# A helical minibinder against the kinase RsbW

The target is the serine/threonine-protein kinase RsbW from Puniceibacterium, possibly a single domain of it. No binding measurements enter this account, and every structure and effect is predicted.

Target sequence: MSDVPVFSHSLHATQDAVRATLVQAVAALSDTDISREQTGLTELVLAEVLNNIVEHAYAGRQDGQISLQVTRTGRMLRLDIRDQGTALLGERLPPARAVNLDVPRDELPEGGFGWYLIHRLAHQVEYRRSGADNHLAIRLDLDTLQ

Starting design: DKPLAEFILLFLEFKAEEFEERIAKAKKKSDSGGRSRRRKNARYYSHEYERYLPYIEYFQKELRERQ

Computed backbone of the complex, before any changes:
């Protein structure tokens, strides 16, 4: 199967730019044979990732850049997100542990629901820190995204 | 299917509460003489909240129909 580009965008690390990018990404996904539910779940993942970069990797700095590429290979949707902000703690993904929903909110694991959502929905999540660059690669299996 | 739909709804409800808290904080800062940037943040979080509403309704309906 050949990779099919779906959407590619570079944005400033601001809340307004994230919002605009999500609108464009949803529009691009909606022009494919991906269902509306699959598009919505993909949007949720993208929103958590992009907002995390704005809030934590750049921590309020507005001169940061984020690169987003969305490609499709058969039944896999691949999200590639790159930035030059602060690396994740220990240069590792937060754990893919189930969140215990019966605990008080202040006892939620590092990263809260966002990383748990990403790990729960993704077929594969990979993170690499190379020099000053962060690269997050997320693969969504469209058959299990429903 | 049911465990995923239940998890997604719980996540959406959590995010809705988070957005409501951020909206309330932004409005309090504006009332105390905050800058227009804080009013922009309140509008931003309101727009984010409204974007998620169709998903909340969709998954609530899915869970109800399984009963």
């Amino acid at each position: 199967m050949s990779d099919v580009p779906v959407f590619s965008h570079s944005l400033h690390a601001t809340q307004d730019a994230v919002r605009a990018t999500l609108v464009q990404a949803v529009a691009a996904l909606s022009d494919t044979d991906i269902s509306r539910e699959q598009t919505g779940l993909t949007e949720l993942v993208l929103a958590e990732v992009l907002n995390n970069i704005v809030e934590h990797a750049y921590a309020g700095r507005q001169d940061g850049q984020i690169s987003l590429q969305v490609t499709r290979t058969g039944r896999m949707l691949r999200l590639d997100i790159r930035d030059q902000g602060t690396a994740l703690l220990g240069e590792r993904l937060p754990p893919a542990r189930a969140v215990n929903l019966d605990v008080p909110r202040d006892e939620l694991p590092e990263g809260g629901f966002g990383w748990y959502l990403i790990h729960r929905l993704a077929h594969q999540v990979e993170y690499r820190r190379s020099g000053a660059d962060n690269h997050l690669a997320i693969r969504l299996d469209l058959d299990t995204l429903q | 299917d049911k465990p995923l739909a239940e998890f997604i709804l719980l996540f959406l409800e959590f995010k809705a509460e988070e957005f409501e808290e951020r909206i309330a904080k932004a409005k309090k800062k504006s009332d105390s003489g905050g800058r227009s940037r804080r009013r922009k943040n309140a509008r931003y979080y309101s727009h984010e909240y409204e974007r998620y509403l169709p998903y909340i309704e969709y998954f609530q309906k899915e869970l109800r129909e399984r009963q």

The 67-residue binder rests on the target through two helices. Helix 1 lays Leu4, Phe7, Ile8, Leu10, Phe11, Leu12 and Phe14 across a largely nonpolar surface that includes target Leu41, Leu44, Phe113, Leu117 and Leu121, while its Lys15 pairs with target Glu48. Helix 2 meets target Gln15, Arg19, Glu37 and Glu43, mainly through tyrosines, His47 and Arg51.

Each trial modifies the parent, meaning the best design up to that point. Substitutions are always in the binder.

## The N-terminal contacts

Trial 1 changes phenylalanine 7 to tyrosine and glutamate 21 to aspartate. As far as binding goes, the pair is predicted to be detrimental. Binder Phe7 sits against target Phe113, Tyr116, Leu117 and Arg120, whereas Glu21 has no stable partner. The variant cannot be placed reliably. Burying a hydroxyl in a nonpolar site may be costly, although the substitutions are not tested apart.

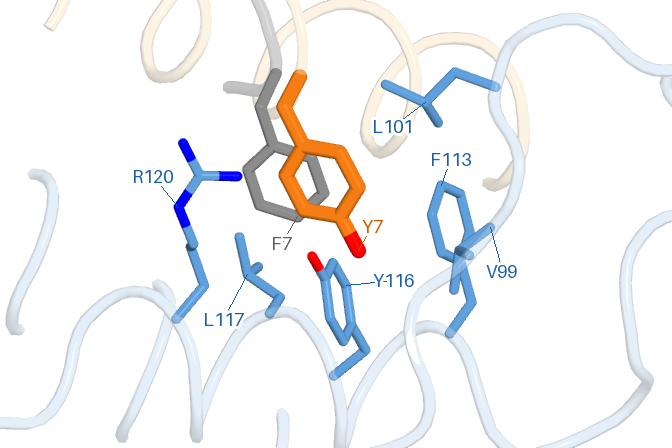
Phenylalanine 7 to tyrosine near target Phe113, Tyr116, Leu117 and Arg120, with the old side chain gray, the new one orange and target residues blue. These views use one predicted model apiece and draw its polar contacts as dashes; the discussion ignores those that don't recur across predictions.

Trial 2 combines lysine 2 to leucine, glutamate 13 to lysine and glutamate 62 to leucine. The variant is predicted to bind more strongly than the parent and replaces it. None of the old residues holds a steady contact. Now the Leu2 backbone hydrogen-bonds to target Arg120, Leu62 grazes target Glu37, and Lys13 remains free. Binder Leu4 also reaches target Leu121, suggesting a better-seated N-terminus.

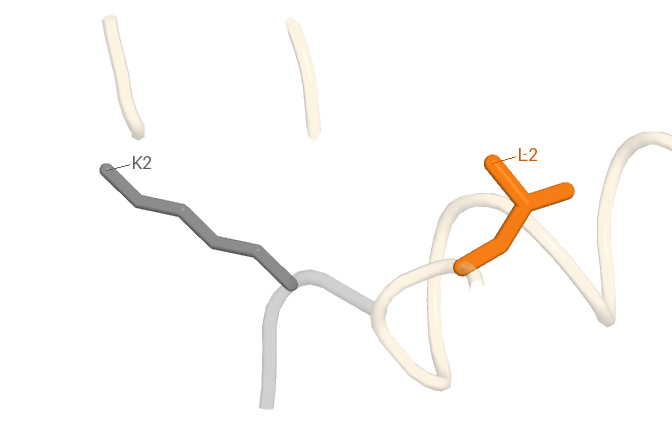
Lysine 2 to leucine, with the old binder overlaid on the new pose and no target residue near enough to draw.

With phenylalanine 7 to tryptophan and leucine 62 to asparagine in trial 3, affinity will probably decrease. No dependable binding mode emerges. Leu62 only brushes target Glu37, so the likelier cause is that the larger indole fits poorly where Phe7 meets target Phe113 and Leu117.

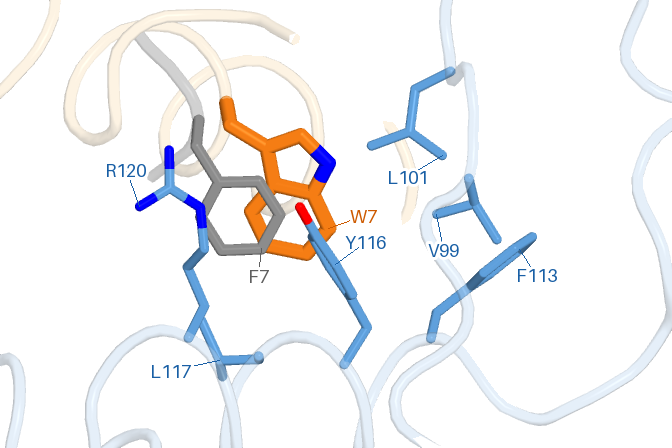
Phenylalanine 7 to tryptophan among target Phe113, Tyr116, Leu117 and Arg120.

## The middle of the interface

In trial 4, lysine 15 to arginine with histidine 47 to aspartate is predicted to be about neutral, and the parent stays. Arg15 preserves the salt bridge that lysine makes to target Glu48. Asp47 lies against target Arg19, as histidine does, and adds a salt bridge to it. Such exposed ion pairs may barely repay the cost of shedding water.

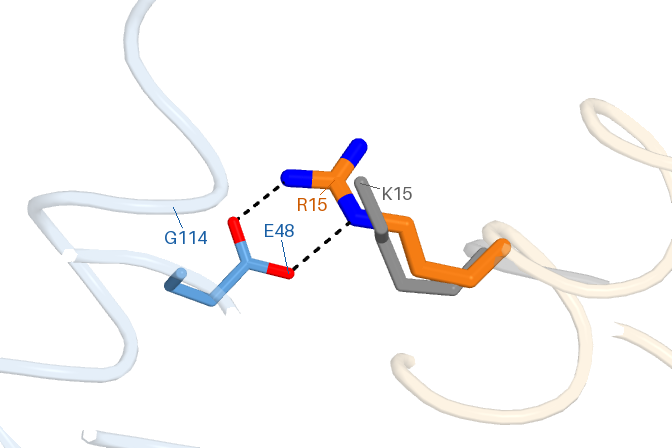
Lysine 15 to arginine beside target Glu48 and Gly114.

Trial 5 assesses glutamate 48 to phenylalanine, and the variant is expected to bind about as strongly as the parent. The binder's glutamate only skims target Arg19 and Asn51, while the ring settles on target Leu22. This nonpolar pairing brings no clear gain by itself and is not retained here.

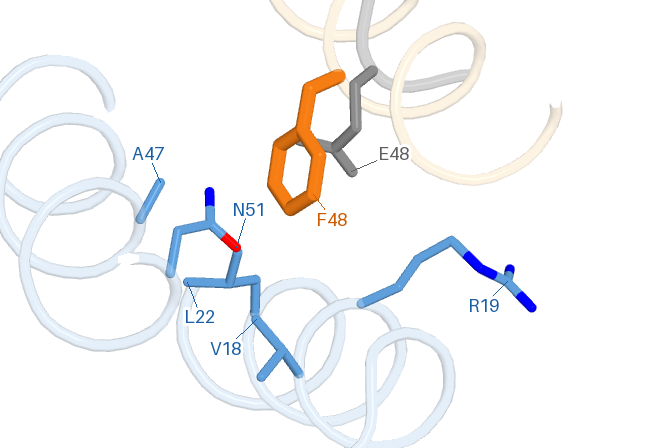
Glutamate 48 to phenylalanine near target Val18, Arg19, Leu22, Ala47 and Asn51.

Given lysine 15 to arginine, tyrosine 44 to threonine and arginine 51 to methionine in trial 6, affinity will probably fall. Arg15 again pairs with target Glu48, but the short Thr44 gives up tyrosine's contact with target Gln15. Met51 trades a salt bridge to target Glu43 for packing against target Ala47. Either helix 2 loss could be responsible.

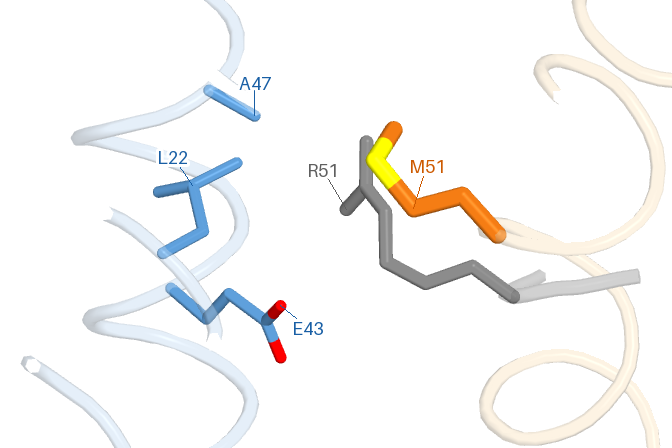
Arginine 51 to methionine near target Leu22, Glu43 and Ala47.

Trial 7 joins lysine 15 to arginine with glutamate 48 to phenylalanine. The combination is predicted to benefit binding and becomes the parent. Arg15 maintains the bridge to target Glu48, binder Phe48 covers target Leu22, and binder Tyr44 gains contact with target Arg19. Each substitution has appeared in a neutral variant, so small effects on the two helices may be adding up.

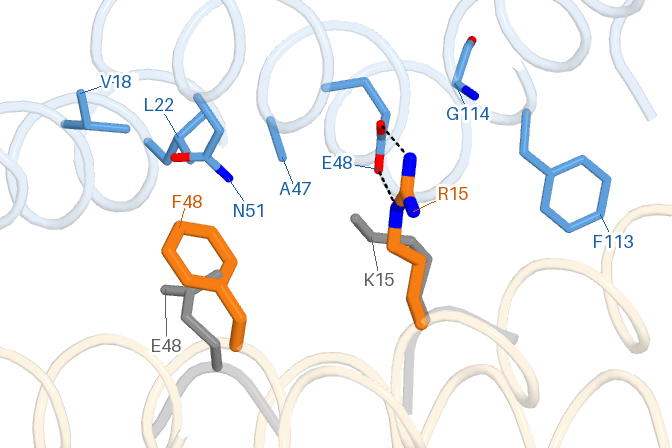
Glutamate 48 to phenylalanine and lysine 15 to arginine, with target Val18, Leu22, Ala47, Glu48 and Phe113.

## The two ends of the binder

Trial 8 introduces proline 3 to threonine and phenylalanine 7 to leucine. The variant is predicted to bind far less strongly than the parent, and its placement is uncertain. Pro3 has only a glancing contact with target Arg120. Leucine may fail to fill the space Phe7 occupies beside target Phe113 and Tyr116, though losing proline's rigidity could also matter.

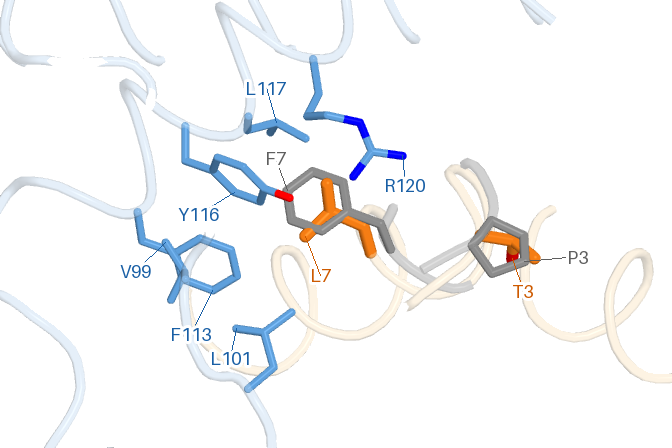
Phenylalanine 7 to leucine and proline 3 to threonine near target Phe113, Tyr116, Leu117 and Arg120.

Trial 9 makes tyrosine 58 to isoleucine, glutamate 65 to arginine and arginine 66 to glutamine, and affinity will probably decrease. Ile58 extends tyrosine's packing on target Glu37 to Arg36, while positions 65 and 66 have no lasting contact in either form. Binder Tyr44 picks up target Asn51, but Phe7 loses target Phe113. That distant loss may matter, yet the local contacts do not explain it.

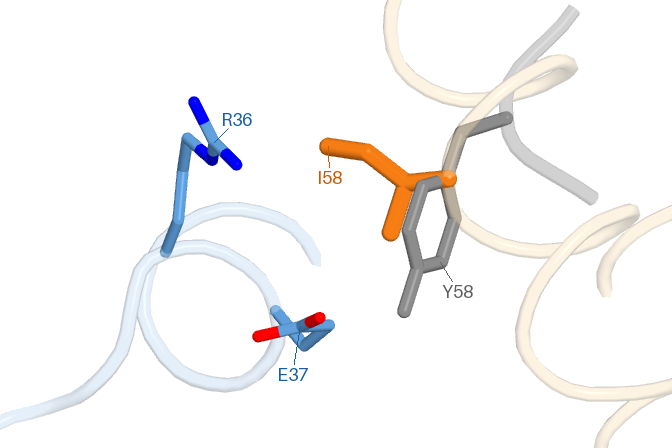
Tyrosine 58 to isoleucine beside target Arg36 and Glu37.

In trial 10, leucine 2 to glycine is predicted to be strongly detrimental, leaving no credible pose. In the parent, Leu2 rests on target Leu101 and its backbone hydrogen-bonds to target Arg120. Glycine removes the side chain and adds flexibility, which plausibly undoes both interactions.

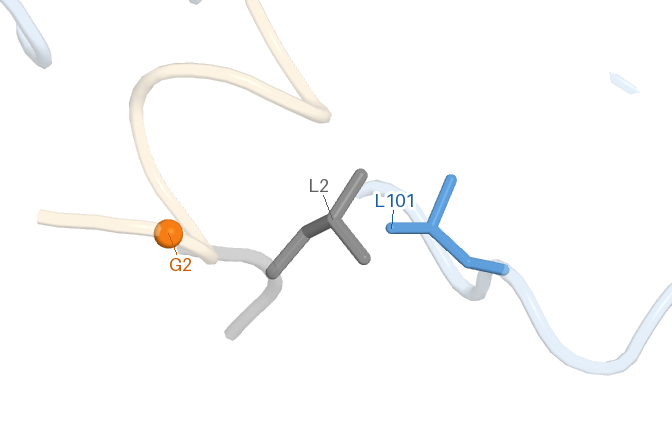
Leucine 2 to glycine near target Leu101, with the variant overlaid on the earlier design's pose.

Trial 11 brings together aspartate 1 to histidine, lysine 25 to alanine and proline 54 to lysine. This variant is expected to bind more strongly than the parent and is carried forward. Asp1's hydrogen bond to target Tyr116 disappears, and none of the new residues engages the target steadily. Instead, binder Arg43 pairs with target Asp16 and leans on Arg19, while binder Tyr45 packs against target Gln15. The benefit seems indirect, perhaps because removing a proline regularizes helix 2.

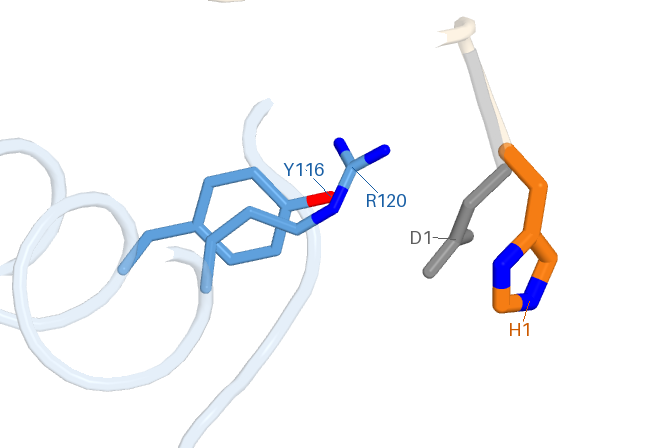
Aspartate 1 to histidine near target Tyr116 and Arg120.

## The binding faces of both helices

With arginine 15 to asparagine in trial 12, affinity will probably drop sharply. The model no longer finds a convincing complex. Lysine and arginine both form a salt bridge from here to target Glu48, whereas asparagine is short and uncharged. The position therefore appears to need a long, positive side chain.

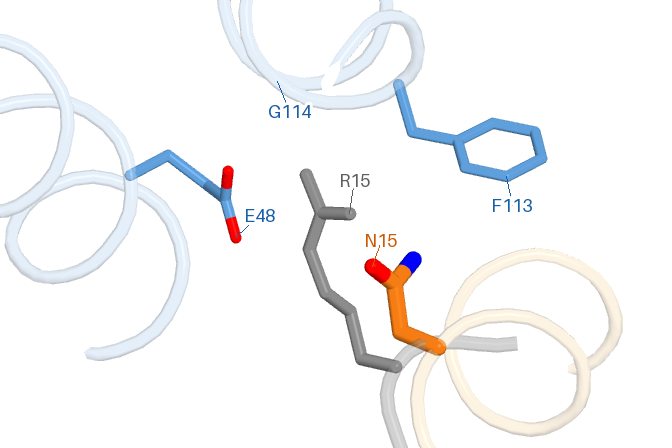
Arginine 15 to asparagine near target Glu48, Phe113 and Gly114.

Trial 13 changes leucine 10, tyrosine 45 and tyrosine 55 each to phenylalanine. For binding, the set is predicted to be highly detrimental. Phe10 keeps target Leu101 and adds Phe113, but the missing hydroxyls cost hydrogen bonds from position 45 to target Gln15 and from position 55 to target Glu43. Binder Arg43 and Arg51 also lose packing on target Arg19 and Glu43, respectively. The polar losses are a plausible cause, though Phe10 cannot be excluded.

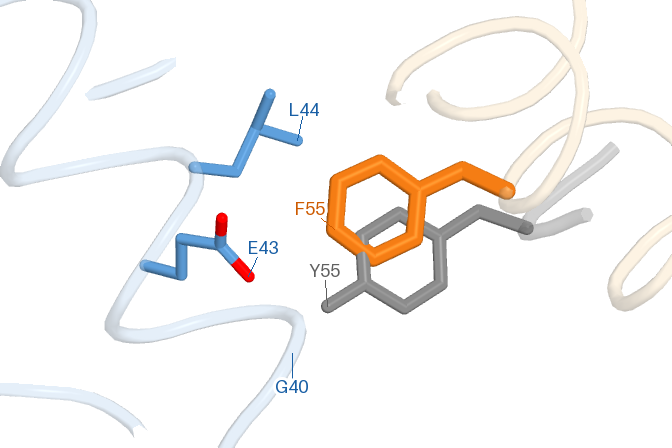
Tyrosine 55 to phenylalanine near target Gly40, Glu43 and Leu44.

Trial 14 tests leucine 4 to proline, and the variant is predicted to bind much less strongly than the parent. Leu4 lies against target Arg120 and Leu121, while the variant has no well-defined position. Proline offers less nonpolar reach and may also distort the start of helix 1.

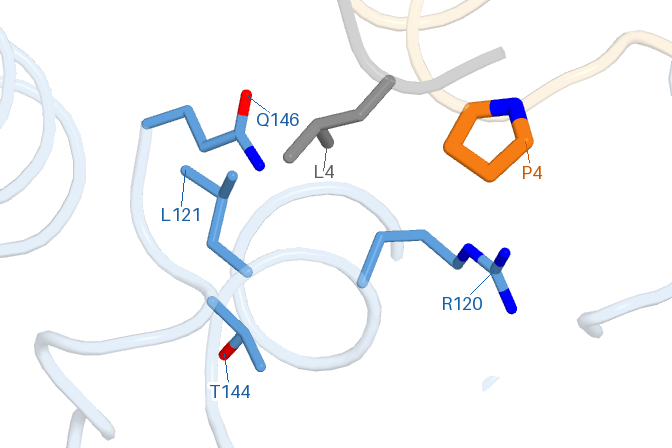
Leucine 4 to proline near target Arg120, Leu121, Thr144 and Gln146.

With tyrosine 58 to isoleucine alone in trial 15, affinity will probably increase, and the variant becomes the parent. Isoleucine surrenders a hydrogen bond to target Glu37 but packs on both Arg36 and Glu37. Binder Phe59 gains target Glu37 and Leu41, and Tyr55 packs on target Glu43, while binder Tyr44, Tyr45 and Arg51 shed some packing. The smaller residue may let this end of helix 2 settle closer. The decline in trial 9 thus probably reflects the accompanying substitutions or the different parent.

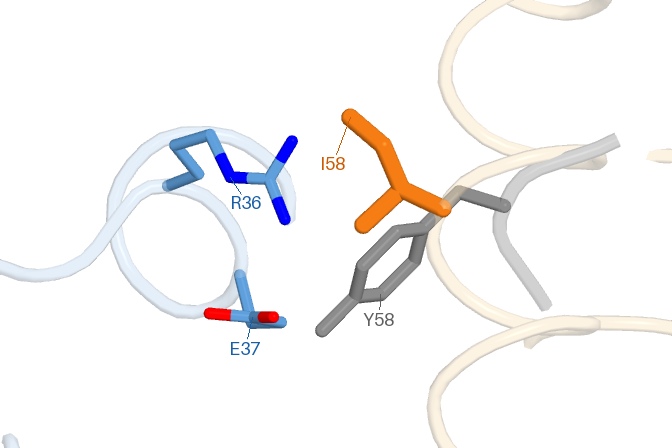
Tyrosine 58 to isoleucine with target Arg36 and Glu37.

In trial 16, isoleucine 8 to tryptophan with leucine 10 to isoleucine is predicted to harm binding severely. No reliable docked arrangement results. Ile8 fits against target Leu41 and Leu121, where tryptophan may be too bulky. A β-branched residue at position 10 might also disturb the helix or Leu10's contact with target Leu101.

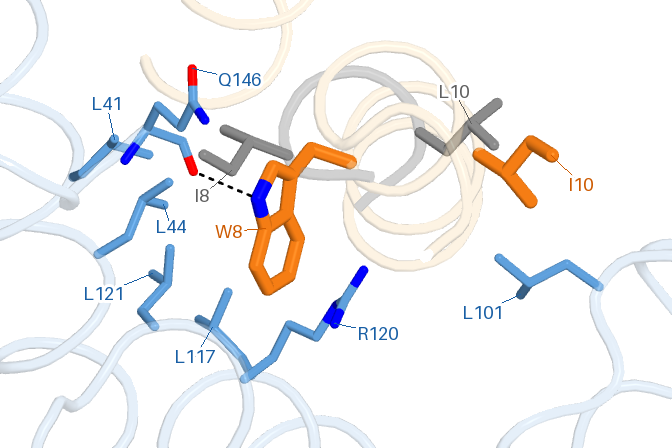
Isoleucine 8 to tryptophan and leucine 10 to isoleucine near target Leu41, Leu44, Leu101 and Leu121.

Trial 17 combines phenylalanine 19 to arginine, serine 46 to threonine and tyrosine 55 to leucine. The variant is expected to bind about as strongly as the parent, which is kept. Previously uninvolved, position 19 now grazes target Asn51, and position 46 stays free. Leu55 retains target Gly40 but loses Glu43. Binder Tyr45 also loses its hydrogen bond to target Gln15, and Ile8 and Tyr44 lose some packing. New contacts from binder Phe11 to target Leu44 and Gly114, and from Phe48 to target Ala47, may compensate, so neither tyrosine hydrogen bond looks indispensable.

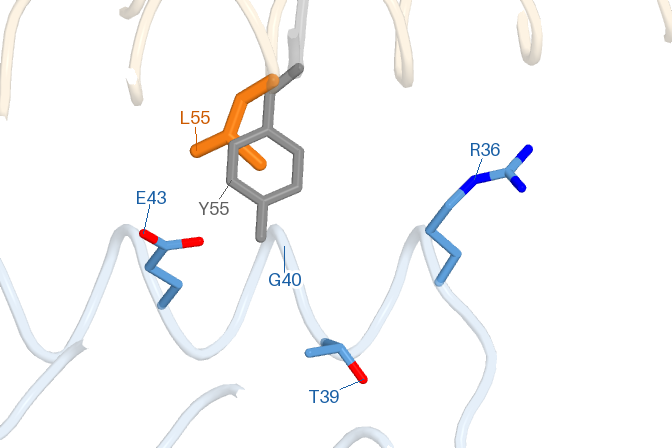
Tyrosine 55 to leucine near target Arg36, Thr39, Gly40 and Glu43.

## The complete interface

The best design is the trial 15 variant, which carries the substitutions of trials 2, 7, 11 and 15. It is predicted to bind far more strongly than the starting design, with a confidently modelled interface.

Final design: HLPLAEFILLFLKFRAEEFEERIAAAKKKSDSGGRSRRRKNARYYSHFYERYLKYIEIFQKLLRERQ

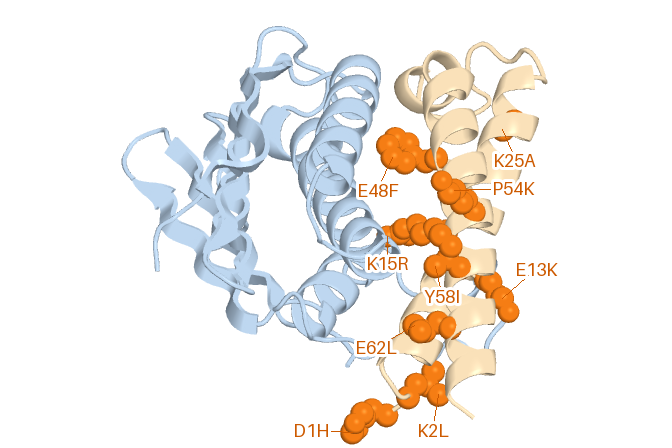
The final complex, with the target pale blue, the binder pale orange and side chains that differ from the start as orange spheres.

The predictions favor closely fitted nonpolar residues on helix 1: binder Leu4 and Ile8 against target Leu121, and Phe7, Phe11 and Phe14 around target Phe113. They also favor leucine at binder position 2, with its backbone bonded to target Arg120, and a long cation at position 15 facing target Glu48.

On helix 2, they favor Phe48 over target Leu22 when accompanied by Arg15, and a compact isoleucine at position 58 beside target Arg36 and Glu37. Binder Tyr44, Tyr45, Arg51 and Tyr55 suit the polar edge at target Gln15 and Glu43, although some of their contacts can be traded for packing.

The clearest predicted liabilities are glycine at binder position 2, proline at 4 and asparagine at 15. Replacing Phe7, enlarging Ile8 or exchanging both Tyr45 and Tyr55 for phenylalanine also looks unfavorable, though each is seen only alongside other substitutions.